# Minibinder mutations at the surface of a rhodanese domain-containing protein

The target was a bacterial rhodanese domain-containing protein.

Target sequence: MAIEQITPGIASEQMEDSTNPAIYLDVRTVEEYEAGHPEGAYNVPVMVRDESGQMVPNPDFKEKVEKIFPKTKRLVIGCMAGGRSQKACQILEAAGFESLANVQGGYGGTRDPSGFIAMKGWSQEGLPIESGNPPGRAYTG

Starting binder, 68 residues: NKLTEKEIIKLYDRMSSEFLDALQEEFYTFMLDNIELTEKEAFKIFYEKVKPDFELFRIFFIKFYVLN

Backbone model:
């Protein structure tokens, strides 16, 4: 089953769908989410720091997402540029989530080696953003 | 139409920061594909893959914003 690829603009439209609004699942680190994220986004990091301070795959990622959302919920999954979120989509697909899309360009977009934007992210499209750790949507470990 | 030295430094700092953010995304994605590696082990391997791209960024920046 191929993971659907959508732009930040399409993701924003699906989040405002009146019948079955999509949820933006931000799989970046807690620090990245706190610094700025799509308005309304939930955070479950796919990479976390363990007790020793090392970055590791989040061992609770699948279970944390399963506790928040039923497997039928439309999730539009984003990270900084689309790489981590693609992996997160694959994990959730294997866990039985039925309606997933990867947000191409993520929050910050992609850049070529010269520093020019190759693909715009959520923050470059002028879409609604918020910051901080809103209760109920921020990651609780 | 020519950037001052101060403007060149500010531009480099901004562009290199954005470049490093993109590398971080790729690095974490690499770690998710290689879950048996520690962060330190993964970085040693990843750095050798991206070292030429980082050098290329520096060369292009100098050519296009310092020498022009």

The target site comprised strands bearing M47, R49 and M55, a loop and helix running from C79 to K87, and another loop spanning G109 to F116. The binder faced it with two helices. All structures were computed, and changes in binding reflect how a structure prediction model scored each interface, not measurements. Each mutant was made from and compared with the parent, the best design up to that point.

## Contacts with the target strands and the C79–K87 segment

E39L, in binder helix 2, reduced predicted binding. E39 had formed a salt bridge with target R49 and both packed against target M55 and hydrogen-bonded to its backbone. The mutant could not be placed reliably, but a leucine side chain can supply neither polar interaction.

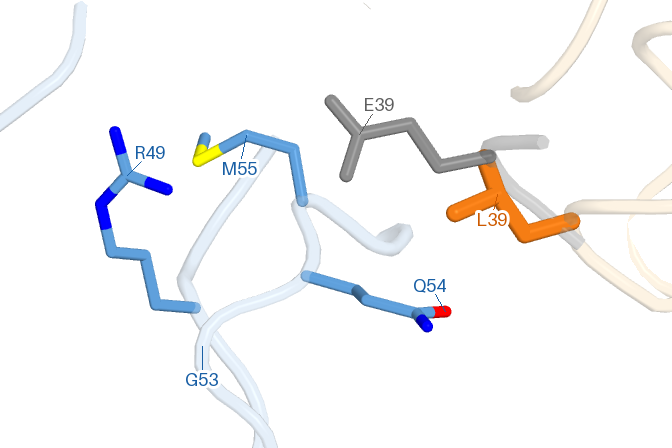
E39L beside target R49 and M55, with the old side chain gray, the new one orange and target residues blue. Here and below, any dashes link polar atoms that lie close in one sampled model; the description keeps to bonds found in a majority of the models.

The double mutant D33P/I35V was inferior by the score. In the parent, D33 on helix 1 paired with target K87, and the loop residue I35 lay against target P57. Proline removes the charge and may disturb the helix, although the binding mode was uncertain and neither mutation was tested alone.

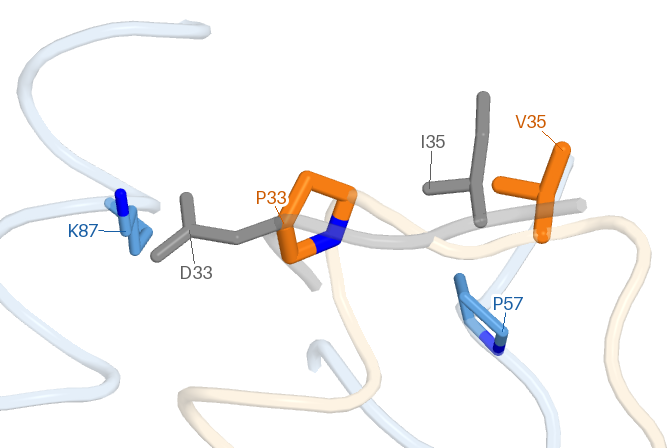
D33P and I35V with target K87 and P57.

Combining E25R with F60A made predicted binding much weaker. E25 on helix 1 had formed a salt bridge with target R84 and hydrogen bonds to the backbone of target G83 and R84, whereas F60 on helix 2 only grazed target S114. No dependable pose emerged. Repulsion between the arginines was plausible, but F60A may have contributed.

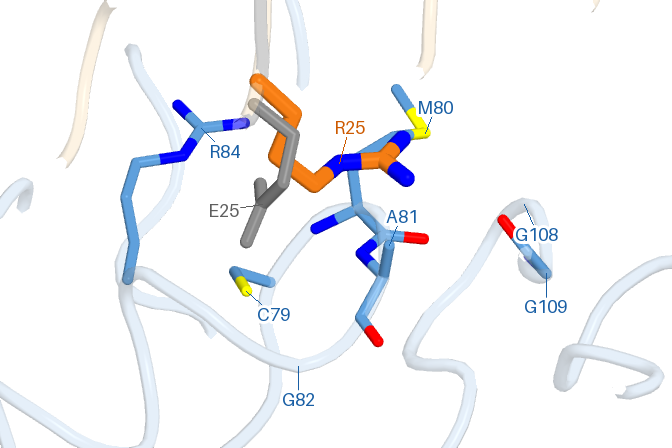
E25R laid onto the parent's pose, near target C79, A81 and R84.

Y28D with F60Y was predicted to be deleterious. Y28 on helix 1 had rested against target M47, M55 and R84, and a short, charged aspartate would probably suit the methionines poorly. The mutant's placement was unresolved, as was each mutation's share of the loss.

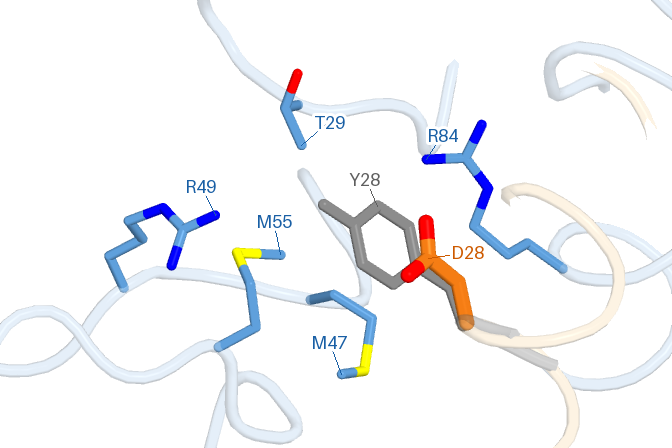
Y28D among target M47, M55 and R84.

E25M weakened predicted binding. Methionine roughly matches glutamate in length but cannot form its salt bridge with target R84 and accepts hydrogen bonds poorly. Filling the space therefore seemed insufficient, though the new contacts could not be assigned.

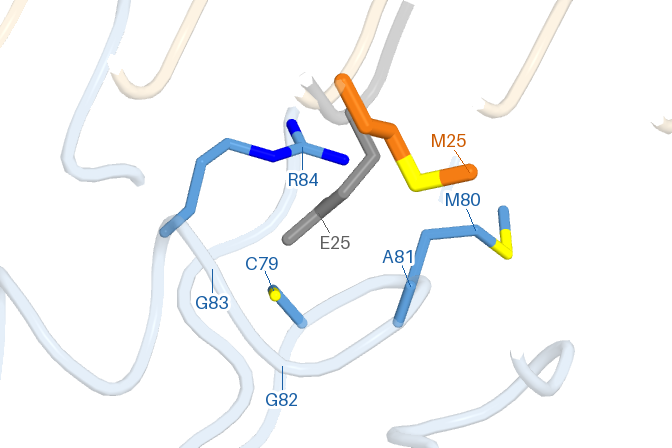
E25M beside the target segment C79–R84.

The E39W mutant scored as inferior to the parent. Its geometry was uncertain, but tryptophan, like leucine, removed the charge facing target R49. Greater hydrophobic bulk apparently did not compensate.

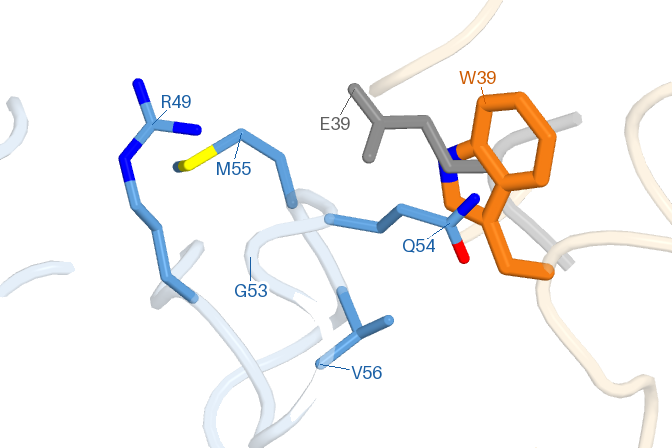
E39W near target R49, Q54 and M55.

E25F was predicted to be severely damaging. The complex was poorly defined, but a rigid, nonpolar ring probably could not satisfy the target backbone groups and R84 charge that glutamate had engaged. The starting design remained the parent.

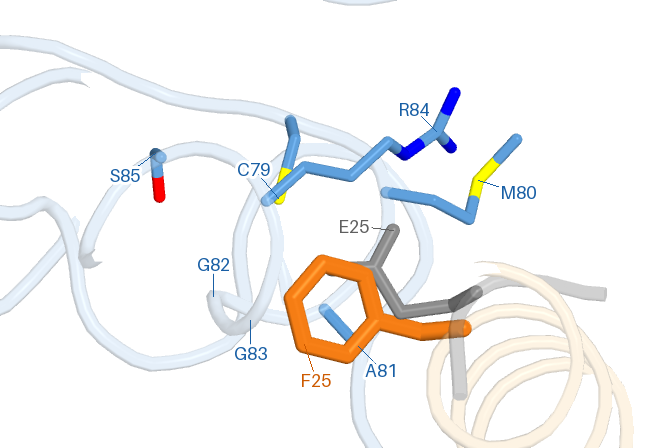
E25F superimposed on the parent's pose, with target residues C79–S85.

## Helix 2 and the target D112–F116 loop

F60K improved predicted binding and was carried forward. Where phenylalanine had only brushed target S114, lysine formed a salt bridge with target D112 and packed against S114 and F116. Helix 1 also gained contacts, with binder M15 meeting target F116 and binder F19 meeting target S114 and G115. The complementary charge may have helped seat this loop against both helices.

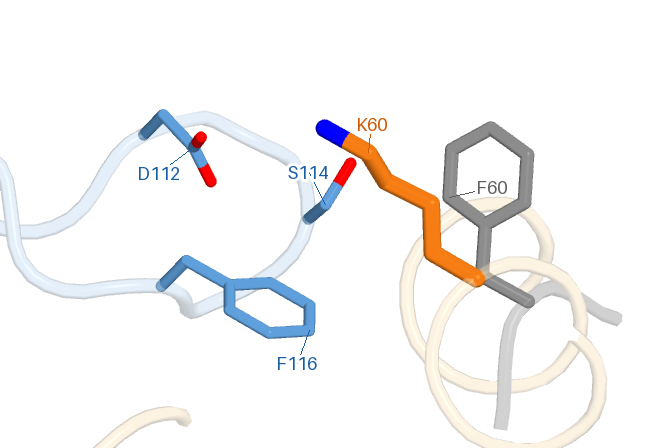
F60K with target D112, S114 and F116.

K60E together with F64I left predicted binding essentially unchanged, and the parent was retained. E60 lost the salt bridge to target D112, I64 lacked the contact F64 had made with target F116, and binder E25 no longer packed against target G83. These losses did not explain the neutral outcome.

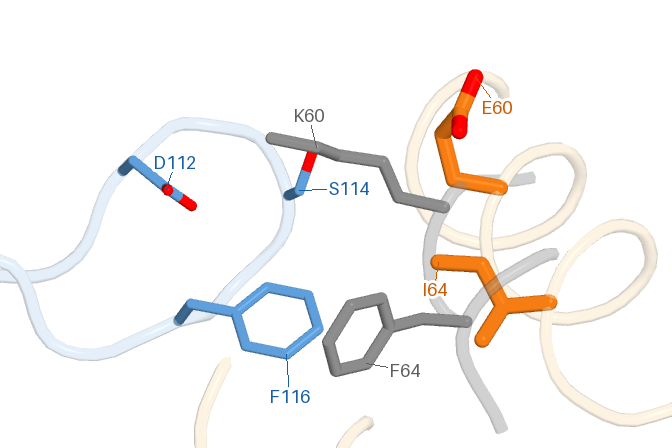
K60E and F64I alongside target D112, S114 and F116.

Predicted binding was reduced by F57T. The parent's ring lay against target S114 and G115, whereas the smaller threonine made no consistent contact. Binder M15 also lost target F116, and binder E18 lost its packing and salt bridge with target R111, suggesting that the ring supported the wider loop interface.

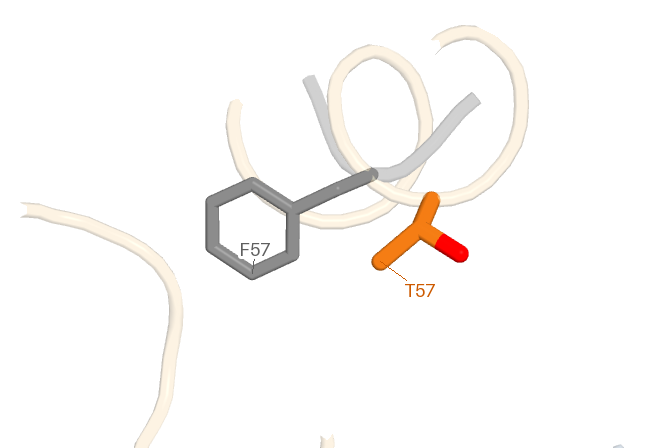
F57T with the parent laid onto the new pose and no target residue close enough to draw.

F57P was predicted to be deleterious. Proline only skimmed target P113 and S114, and the same contacts of binder M15 and E18 disappeared. Helix distortion was possible, but the resemblance to F57T pointed to the missing ring.

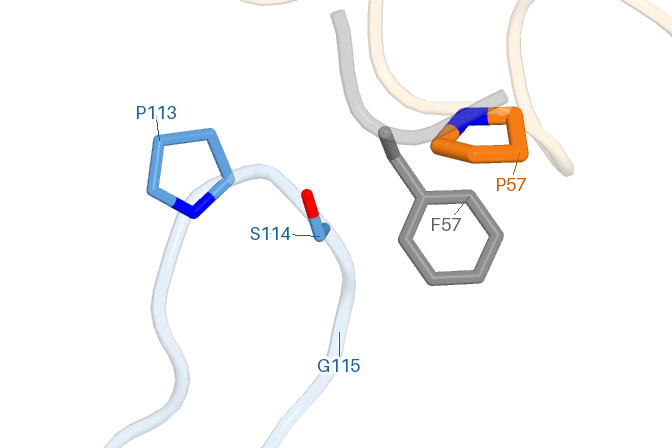
F57P near target P113, S114 and G115.

## Helix 1 around target R84

The E25D mutant was superior by the score and became the parent. Aspartate kept the salt bridge with target R84, while the backbone hydrogen bonds shifted from target G82, G83 and R84 to M80 and G83. Its packing narrowed to target M80 and A81, and binder E18 and A22 stopped packing against target R111. Because packing decreased, the gain may have come from a better-positioned carboxylate, a group that arginine, methionine and phenylalanine all lacked.

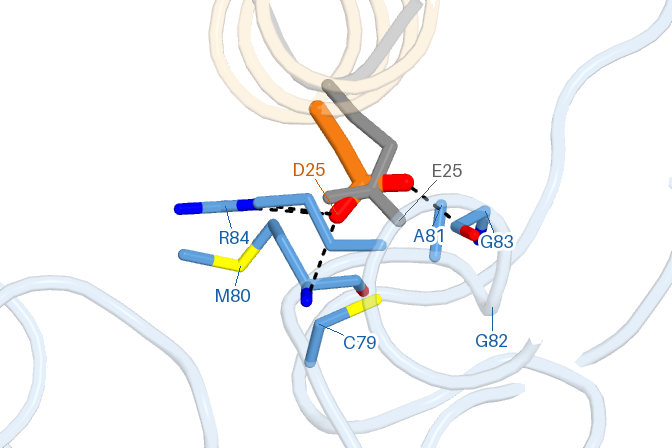
E25D beside target M80, A81, G83 and R84.

Y28S sharply reduced predicted binding. Serine still touched target R84 but no longer reached target M47 or M55. The aromatic ring probably served to cover these methionines, consistent with the earlier mutant containing Y28D.

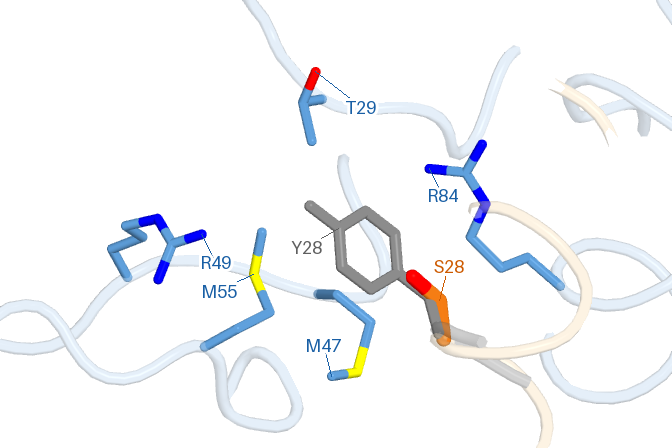
Y28S with target M47, M55 and R84.

## Both helices along the target G109–F116 loop

F64I alone was predicted to be beneficial and was kept. In this parent, F64 on helix 2 made only marginal contact with target F116, whereas isoleucine packed against it, perhaps because its branched shape fitted better. Such a gain might earlier have offset a cost of K60E, but that mutant had a different parent and lacked this contact.

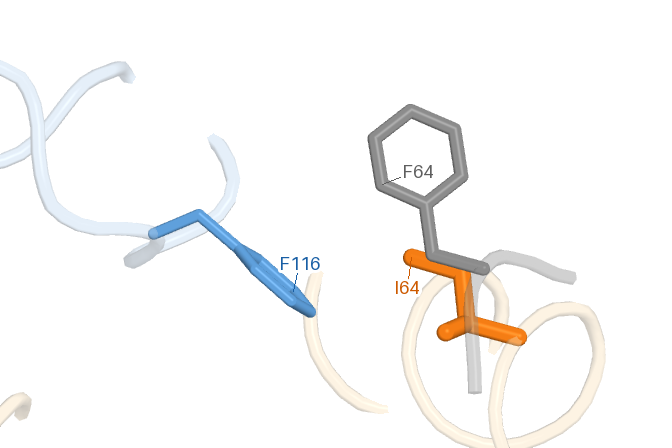
F64I next to target F116.

With F19N, predicted binding was far weaker. F19 on helix 1 had covered target S114 and G115, while asparagine contacted target R111 instead. Binder M15 and F57 lost target F116, and binder L56 lost target S114, although binder I35 gained target P57. The small polar side chain apparently could not maintain the surface supporting the loop.

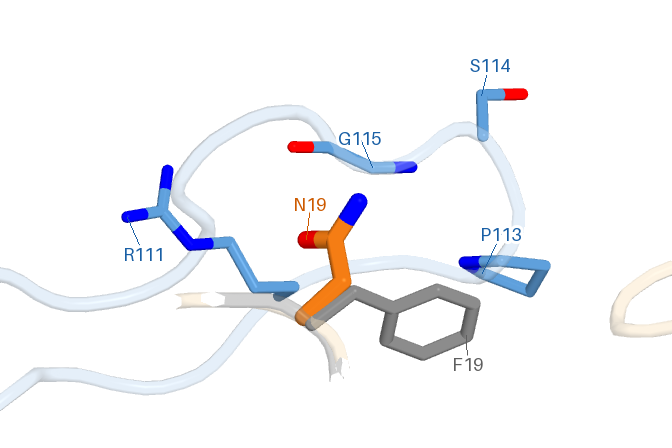
F19N near target R111, S114 and G115.

F57L was predicted to be strongly deleterious. Phenylalanine by now contacted target S114, G115 and F116, but leucine scarcely reached target P113. Binder F19 and L56 also lost their contacts with this loop, while binder E18 regained packing against target R111. Hydrophobicity alone thus seemed unable to replace the broad ring.

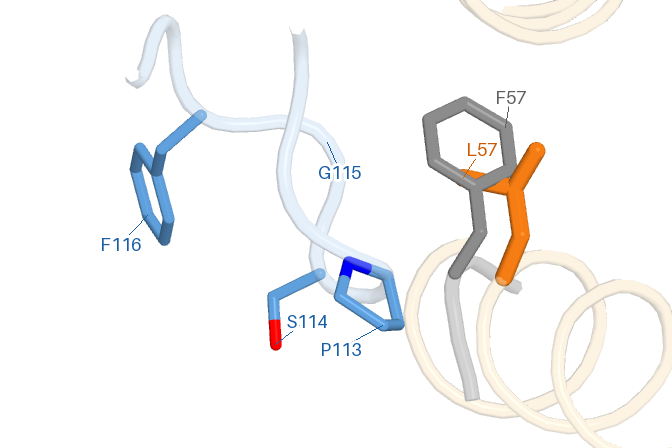
F57L beside target residues P113–F116.

The F57N mutant was markedly inferior by the score. Asparagine touched target S114 and hydrogen-bonded to its backbone but gave up target G115 and F116. Binder K60 gained packing against target S114, yet binder F19 lost target S114 and G115, and binder D21 lost target M80. As with the other replacements here, lost aromatic packing was the likely cause.

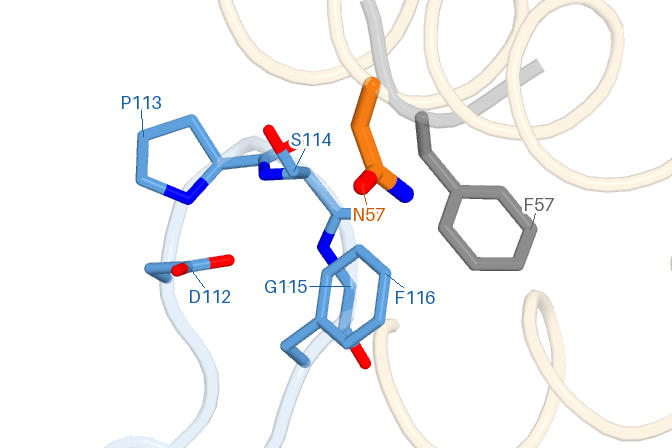
F57N beside target residues D112–F116.

A22Y combined with K60R strengthened predicted binding, and both mutations were retained. On helix 1, alanine had hardly reached target R111, whereas tyrosine packed against target A81, T110 and R111, spanning two loops. Binder F19 also gained contact with target R111. R60 preserved lysine's salt bridge to target D112, hydrogen bond to S114 and packing against F116. The added contacts lay around Y22, but the two contributions were not isolated.

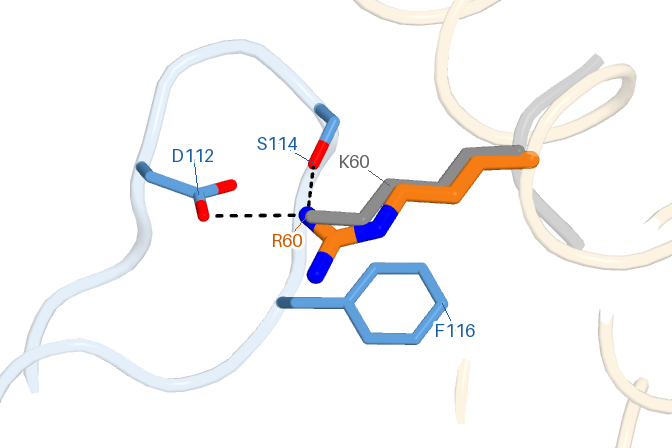
K60R with target D112, S114 and F116.

Y22F was predicted to be neutral, and the parent kept its tyrosine. Phenylalanine packed against the same target residues, A81, T110 and R111, although binder F19 lost contact with target S114. The hydroxyl therefore appeared dispensable.

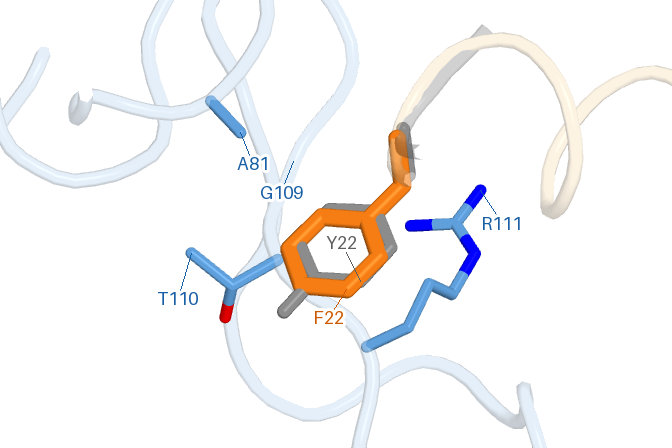
Y22F among target A81, T110 and R111.

## The complete interface

The best design carried A22Y, E25D, F60R and F64I. Its predicted binding was far stronger than that of the starting binder, and its interface was modelled with confidence.

Final sequence: NKLTEKEIIKLYDRMSSEFLDYLQDEFYTFMLDNIELTEKEAFKIFYEKVKPDFELFRIRFIKIYVLN

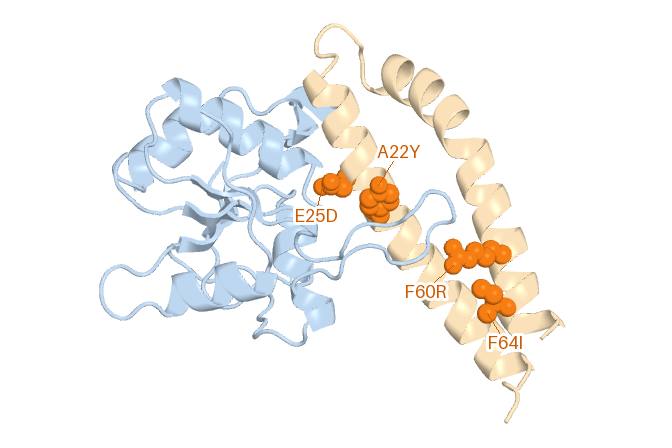
The final complex, with the target pale blue, the binder pale orange and side chains that differ from the start as orange spheres.

The predictions favored complementary charges at specific binder positions. Position 25 did best with an acid, preferably aspartate, facing target R84 and the nearby backbone. Glutamate was favored at 39, opposite target R49, and lysine or arginine at 60, opposite target D112. The pairing of binder D33 with target K87 was retained but never tested separately.

The predictions also favored aromatic packing, with binder Y28 over target M47 and M55, and binder F19 and F57 against target S114 and G115. Tyrosine and phenylalanine served about equally at binder position 22, between target A81 and R111, while isoleucine was preferred to phenylalanine at 64, beside target F116. The changes to avoid, by these predictions, were hydrophobic replacements for the acids at 25 and 39, smaller side chains in place of the rings at 19, 28 and 57, and, less certainly, a positive charge at 25 or proline at 33.